# Side-chain choices in a minibinder for a CheW-like protein

The target was a CheW-like domain-containing protein from Eubacterium.

Target sequence: MERAYVLFMTGGLYFLVPLEQVVSVESLATARKMEIPVYDLGQACHLSEKPVEIPYILVLSPDGEKMGVAVEQVEEVRKICDTELYKLEAPAMGKYNHYLDSVAALEGLNPPLAYLLDTRCLLEKLAGGSEAILE

The binder was a helical minibinder of 72 residues.

Starting sequence: MKEELKRKLKKAVDKKDDGAILMIFILFYPSYGFNKEDLLEVIGQFPGKDKKKLLEVLPGALSFIEFVDKNE

Co-folded model of the target and the binder:
């Protein structure tokens, strides 16, 4: 089965979230007017020391409440067949790393792979352990 | 470069974030020209259980690096 994902980049790596889970892509100013919490993904994952200066905000709503994830670039919508997603499982990753769901090999990227995020687990991680950049 | 890798890994290990550890290994491997020996050298500078955690994650990172190489 082939599904659509939003491909984006922050902290030097590429990521995927299912298109159906993305409410919108906004500027920081617009996200501020929406009065939603916003977290910088690269900073939260220790890929970058500081938040992105001029971010794109991926607005996600896995449980009805909207939250923003700040990233450096939003590239495109990419269609990926389920058989091209490789689950991240034990022993290398174990059950402790549940916000990274899978990896896909994608041509044209450097490195030529992208991480599929488990949106609900990611937002739980961000809200529970990171400081929001909006205010 | 090796000091930057060590600093990023230290933060990720202190937060017990295995996903960040994996992503940091992969970020440095293709982009910064690190090989397995370079990664092991930096890992070797960590004490006790931090070193053990990094060695637990490393095989997964190397497996994905080999996967990427096959699909180039």
């Amino acid at each position: 089965m082939e599904r659509a994902y939003v491909l984006f980049m922050t902290g030097g790596l590429y990521f995927l979230v299912p298109l159906e889970q993305v409410v919108s892509v906004e500027s920081l100013a617009t996200a501020r007017k929406m009065e939603i919490p916003v977290y910088d993904l690269g900073q939260a994952c220790h890929l970058s020391e500081k938040p992105v200066e001029i971010p794109y905000i991926l607005v996600l709503s896995p449980d009805g409440e909207k939250m923003g994830v700040a990233v450096e670039q939003v590239e495109e919508v990419r269609k990926i067949c389920d058989t091209e997603l490789y689950k991240l499982e034990a022993p290398a990753m174990g059950k402790y790393n549940h916000y990274l769901d899978s990896v896909a090999a994608l041509e044209g990227l450097n490195p030529p792979l992208a991480y599929l995020l488990d949106t609900r687990c990611l937002l739980e991680k961000l809200a529970g352990g990171s400081e929001a950049i909006l205010e | 470069m090796k000091e930057e890798l060590k600093r990023k890994l230290k933060k990720a290990v202190d937060k017990k974030d295995d996903g960040a550890i994996l992503m940091i290994f992969i970020l440095f491997y293709p982009s910064y020209g690190f090989n397995k020996e370079d990664l092991l050298e930096v890992i070797g500078q960590f004490p006790g259980k931090d070193k053990k955690k990094l060695l637990e994650v490393l095989p997964g990172a190397l497996s994905f690096i080999e996967f990427v190489d096959k699909n180039e």

The site on the target centred on strand residues, including Leu13, Phe15, Val103, Leu113 and Tyr115. Around this largely hydrophobic surface, the target's helices and loops supplied Cys45, His46, Tyr86, Met93, Tyr99, Pro111, Pro112 and Lys125. All structures and outcomes here were computed predictions, untested by experiment.

## 1. P30F

With P30F, affinity was predicted to increase greatly over the starting design. Pro30, in binder helix 2, had made no stable contact, whereas phenylalanine lay against target Pro111 and Pro112. Binder Ile26 also gained contact with target Leu113. Aromatic rings stack well on prolines, and removing a proline may also have steadied the helix. This mutant became the working design.

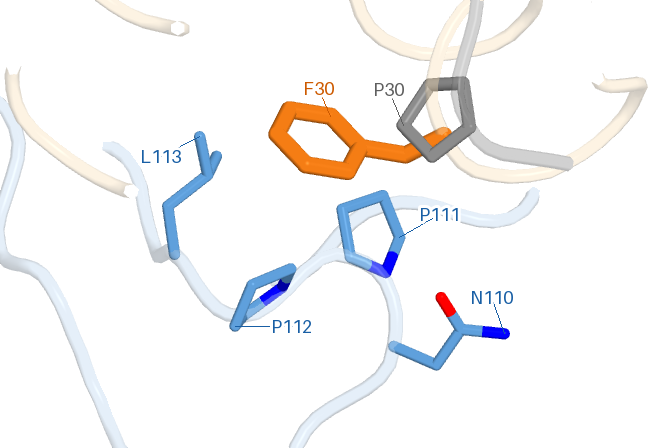
P30F near target Asn110, Pro111, Pro112 and Leu113, with the old side chain gray, the new one orange and target residues blue. Throughout, dashed lines are the polar contacts of just the one model drawn; the description keeps to bonds found in a majority of the models.

## 2. L22M

Modelled binding after L22M improved. Leu22, in binder helix 2, had rested on target Met93, and methionine kept that contact while reaching target Tyr115. Its longer, flexible chain probably fitted this hydrophobic patch more closely. The working design became P30F+L22M.

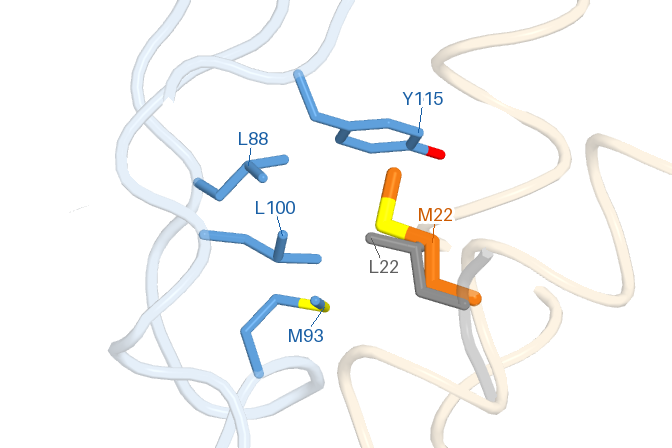
L22M among target Leu88, Met93, Leu100 and Tyr115.

## 3. A20T

Predicted affinity for A20T was severely compromised. Ala20, in binder helix 2, had sat against target Cys45, with its backbone hydrogen-bonded to target Tyr99. Threonine kept both interactions, touched target His46 and added a hydrogen bond to Tyr99. These contacts did not explain the loss, though a β-branched residue may have crowded the site or strained the helix. Alanine stayed.

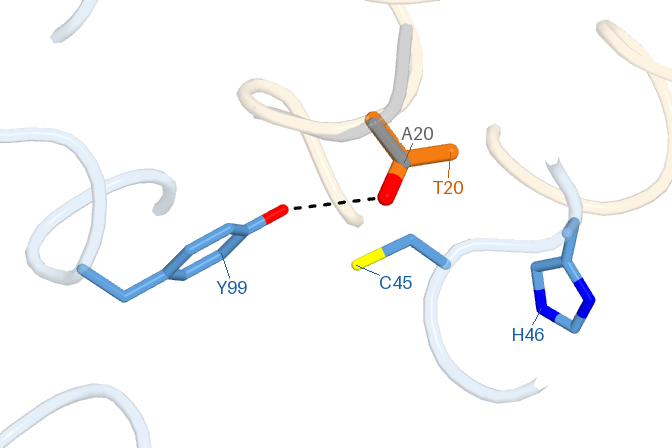
A20T beside target Cys45, His46 and Tyr99.

## 4. M22V

For M22V, the computed binding verdict was unfavorable. Valine in binder helix 2 lost methionine's contact with target Met93 and only grazed target Tyr115. Together with the leucine result, this suggested that position 22 rewarded reach. Methionine was retained.

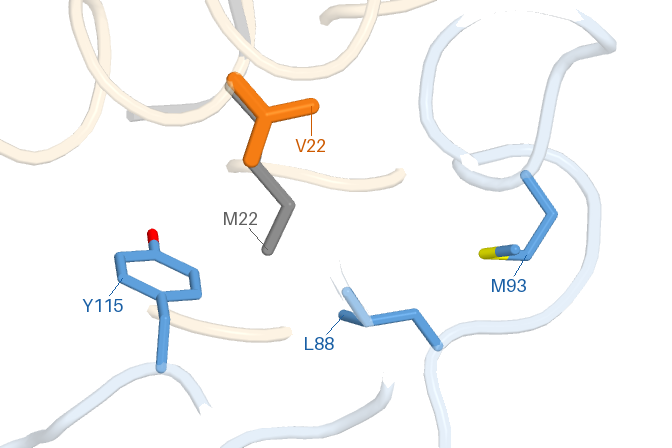
M22V with target Leu88, Met93 and Tyr115.

## 5. A12T

With A12T, affinity was expected to fall sharply. Ala12, in binder helix 1, had only brushed target His46. Threonine pressed against it, while binder Met22 lost contact with target Met93. The added bulk may have shifted the binder at the expense of packing elsewhere. The mutation was dropped.

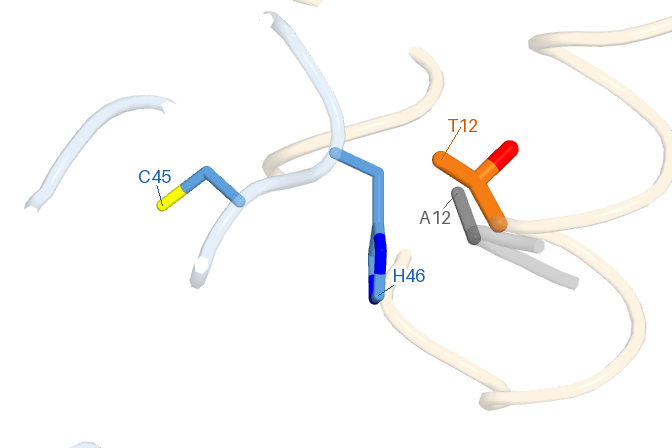
A12T next to target Cys45 and His46.

## 6. D17F

Predicted binding after D17F was greatly reduced. Asp17, in a binder loop, had lain against target Tyr99, hydrogen-bonded to it and formed a salt bridge with target Lys125. The mutant could not be placed reliably, so its contacts were unknown. Phenylalanine's side chain can supply neither polar interaction, which plausibly accounted for the loss. Aspartate stayed.

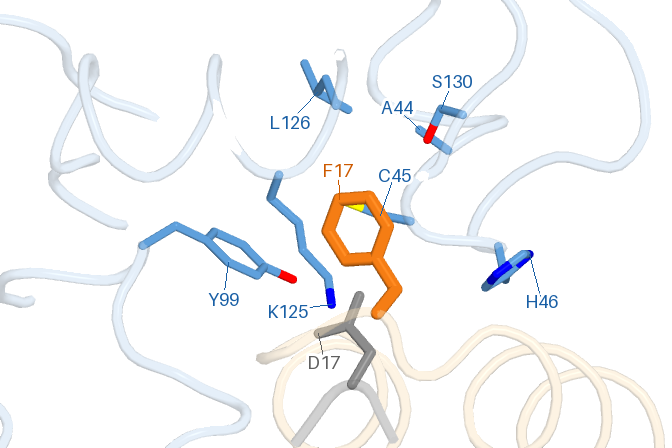
D17F with nearby target residues, including Cys45, His46, Tyr99 and Lys125.

## 7. M23Y

Computed affinity for M23Y was badly compromised. Met23, in binder helix 2, had nestled among target Leu13, Phe15, Cys45, Leu47, Tyr99, Leu100 and Tyr115. No trustworthy arrangement emerged with tyrosine. Its rigid ring and polar hydroxyl probably fitted poorly in a pocket suited to a flexible, nonpolar chain. Methionine was kept.

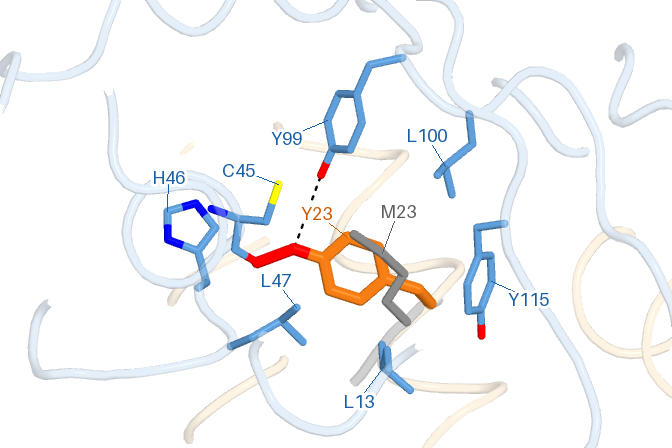
M23Y amid target residues including Leu13, Cys45, Leu47, Tyr99, Leu100 and Tyr115.

## 8. K11Y

For K11Y, the predicted binding verdict was strongly unfavorable. Lys11, in binder helix 1, had leaned on target His46, and tyrosine touched both His46 and target Glu49. Binder Lys15 and Asp17 also picked up contacts with His46. However, Asp17 stopped packing against target Tyr99, and binder Ala20 lost its hold on target Cys45 and Tyr99. The ring seemingly drew this region away from more valuable interactions, and lysine stayed.

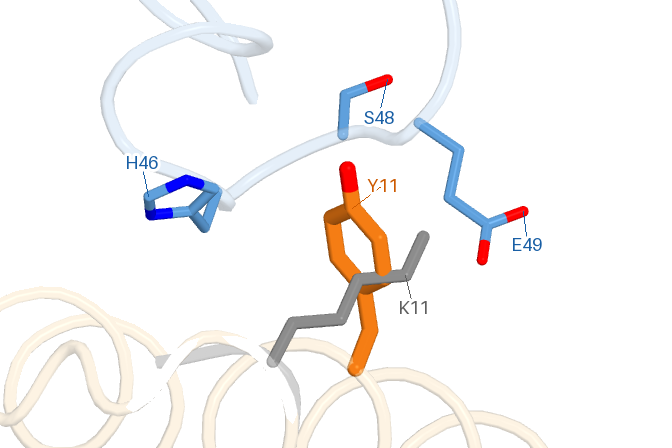
K11Y beside target His46, Ser48 and Glu49.

## 9. A20M

With A20M, affinity was predicted to decrease steeply. Alanine had held binder helix 2 close to target Cys45 and Tyr99, but the mutant's position on the target was uncertain. Methionine favors helices yet fared poorly, like threonine, so lack of room seemed the likeliest shared cause. Alanine again remained.

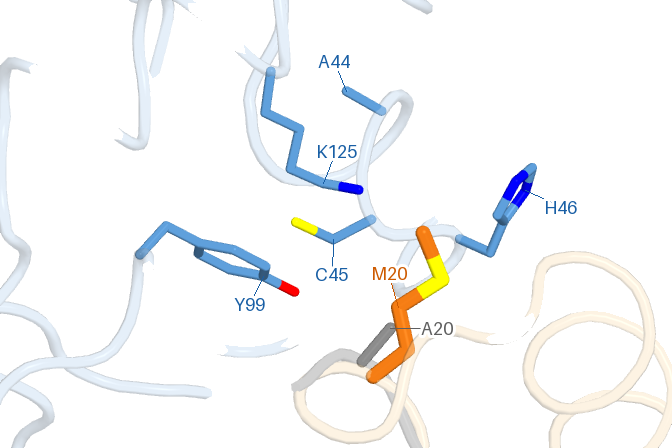
A20M with target Ala44, Cys45, His46, Tyr99 and Lys125.

## 10. I26T

Computed binding after I26T improved. Ile26, in binder helix 2, had made a nonpolar contact with target Leu113, and threonine instead hydrogen-bonded to target Tyr115. A small polar residue probably paid off within this hydrophobic surface because a partner lay within reach. The working design became P30F+L22M+I26T.

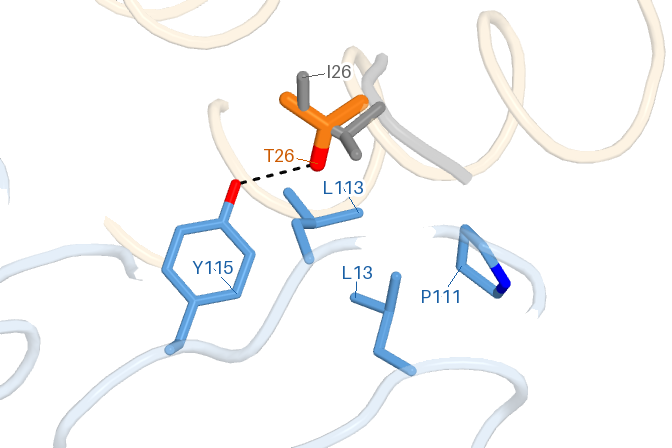
I26T among target Leu13, Pro111, Leu113 and Tyr115.

## 11. K16D

Predicted affinity for K16D was essentially unaltered. Neither lysine nor aspartate at this binder loop position kept a steady contact with the target, which was probably why reversing the charge mattered little. The mutation was not carried forward.

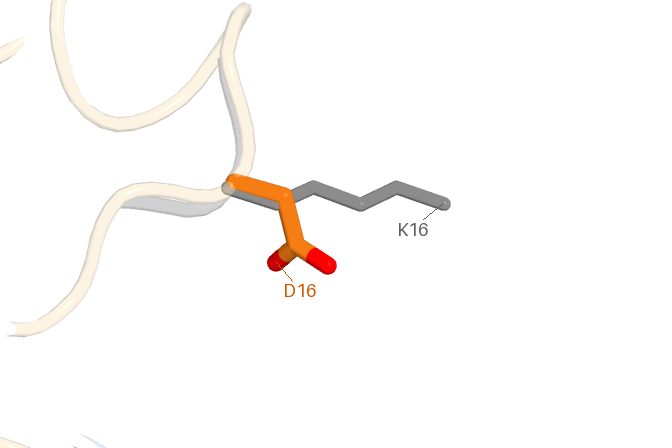
K16D, with no target residue close enough to be drawn.

## 12. E56I

For E56I, the modelled binding verdict was neutral. Glu56, in binder helix 4, had skimmed target Pro91. Isoleucine settled against that proline, and binder Thr26 gained contact with target Leu113. Extra packing at the rim apparently offered little, and glutamate stayed.

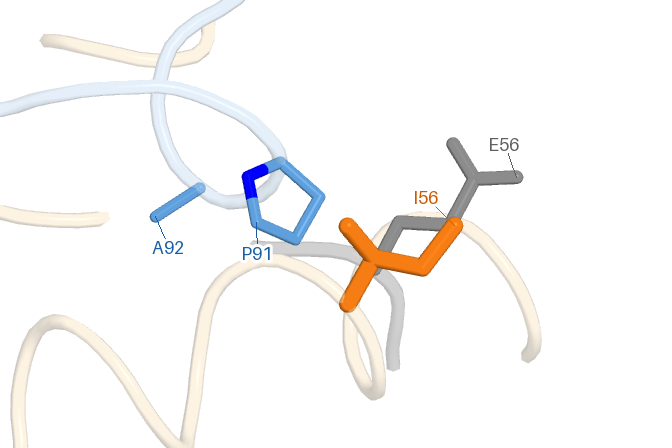
E56I near target Pro91 and Ala92.

## 13. L27K

With L27K, affinity was expected to stay about the same. Leu27, in binder helix 2, had covered target Gly12 and Leu13. Lysine kept the Leu13 contact and hydrogen-bonded to the backbones of target Gly11 and Leu47. Those bonds may only have offset the lost packing and the cost of drawing a charge out of water. Leucine was retained.

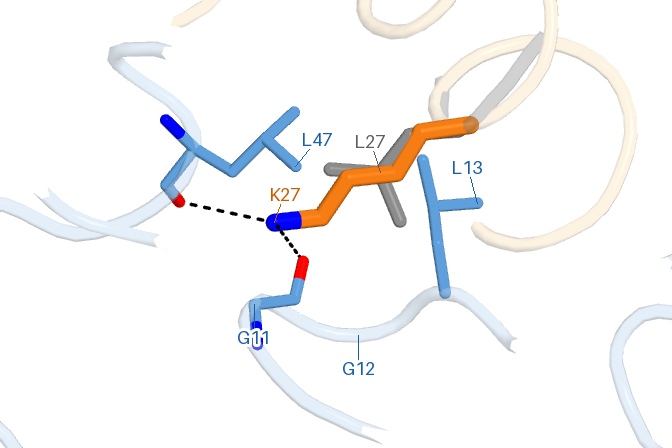
L27K with target Gly11, Gly12, Leu13 and Leu47.

## 14. K8R

Predicted binding after K8R was effectively unchanged. Arginine, like lysine, donated a hydrogen bond from binder helix 1 to the backbone of target Leu47, so the two seemed interchangeable. Binder Asp18 and Gly19 gained backbone hydrogen bonds with target Tyr96, without evident benefit. Lysine stayed.

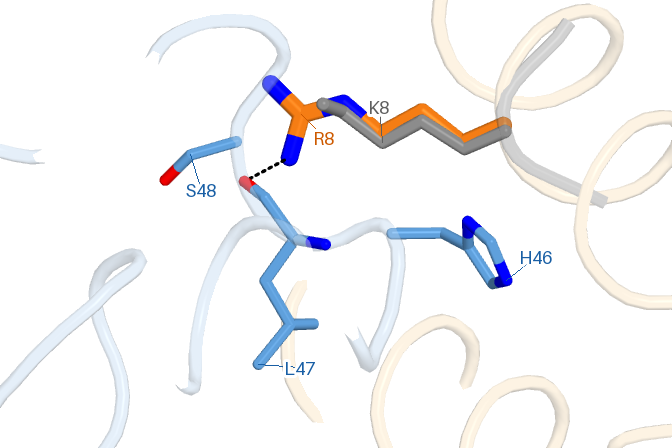
K8R beside target His46, Leu47 and Ser48.

## 15. K8L

Modelled affinity for K8L was compromised. Leucine lost the hydrogen bond to target Leu47 and made only glancing contact with it and target His46. Binder Lys11 also left His46, while binder Asp17 came against it. Since arginine had been tolerated, position 8 appeared to favor a long hydrogen-bond donor. The mutation was set aside.

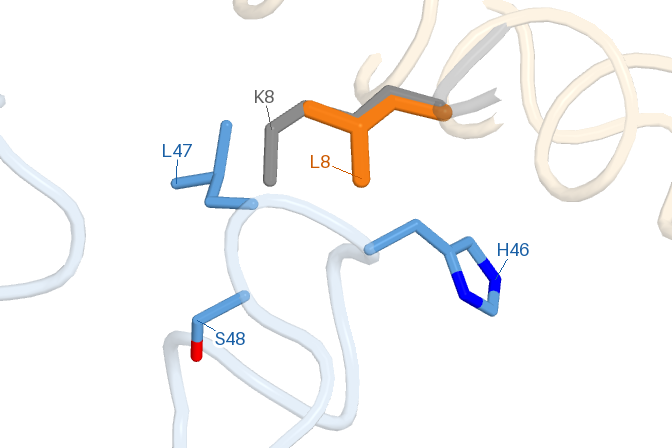
L8 replacing K8 (K8L) near target His46, Leu47 and Ser48.

## 16. N71D

For N71D, the computed binding verdict was neutral. Asn71, at the end of binder helix 4, had scarcely reached target Ala105, and aspartate made no lasting contact, so there was probably little to lose. Binder Thr26 again met target Leu113 without apparent gain. Asparagine remained.

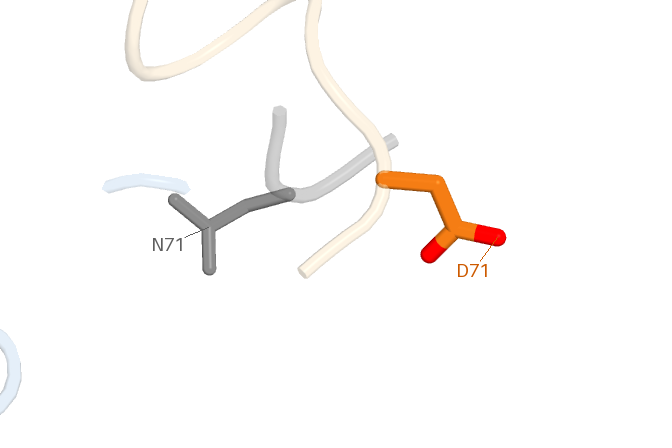
N71D, with the old binder laid onto the new pose and no target residue near enough to be drawn.

## 17. F64V

With F64V, affinity was predicted to increase. Phe64, in binder helix 4, had contacted target Tyr86, Leu88, Val103 and Tyr115. Valine kept only Tyr86 and Val103, while binder Phe67 gained contact with target Ala104. The smaller residue may have let the helix seat more comfortably, though the contacts alone did not establish this. The mutation was kept.

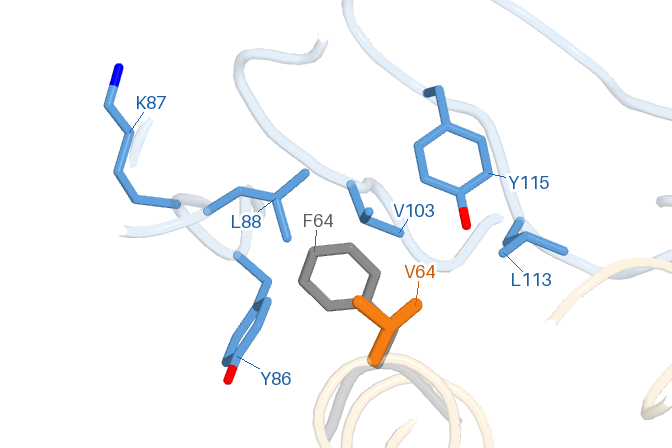
F64V with target residues including Tyr86, Leu88, Val103 and Tyr115.

## The final design

The best design overall was P30F+L22M+I26T+F64V. It was predicted to bind far better than the start, with a confidently modelled interface.

Final sequence: MKEELKRKLKKAVDKKDDGAIMMIFTLFYFSYGFNKEDLLEVIGQFPGKDKKKLLEVLPGALSVIEFVDKNE

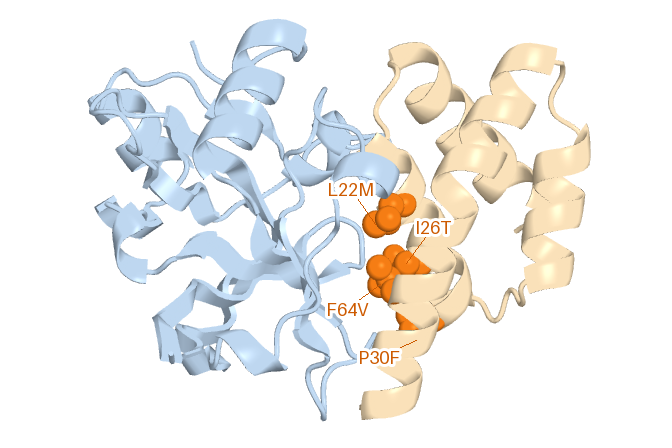
The final complex, with the target pale blue, the binder pale orange and side chains that differ from the start as orange spheres.

## What this target wants from a binder

The predictions favored an interface built around binder helix 2. Flexible methionines suited position 23, in the hydrophobic pocket, and position 22, between target Met93 and Tyr115. Position 20 did best with a small alanine, position 26 with a threonine bonded to target Tyr115, and position 30 with an aromatic ring on target Pro111 and Pro112. On binder helix 4, valine was preferred to phenylalanine at position 64, beside the nonpolar contacts of Phe67 and Val68, which were never varied.

At the polar edge, the predictions favored binder Asp17 facing target Tyr99 and Lys125, and lysine or arginine at binder position 8 reaching the backbone of target Leu47. They disfavored hydrophobic replacements for those residues, tyrosine at binder position 23, and extra bulk at binder positions 11, 12 and 20 near target Cys45 and His46, even where it added contacts.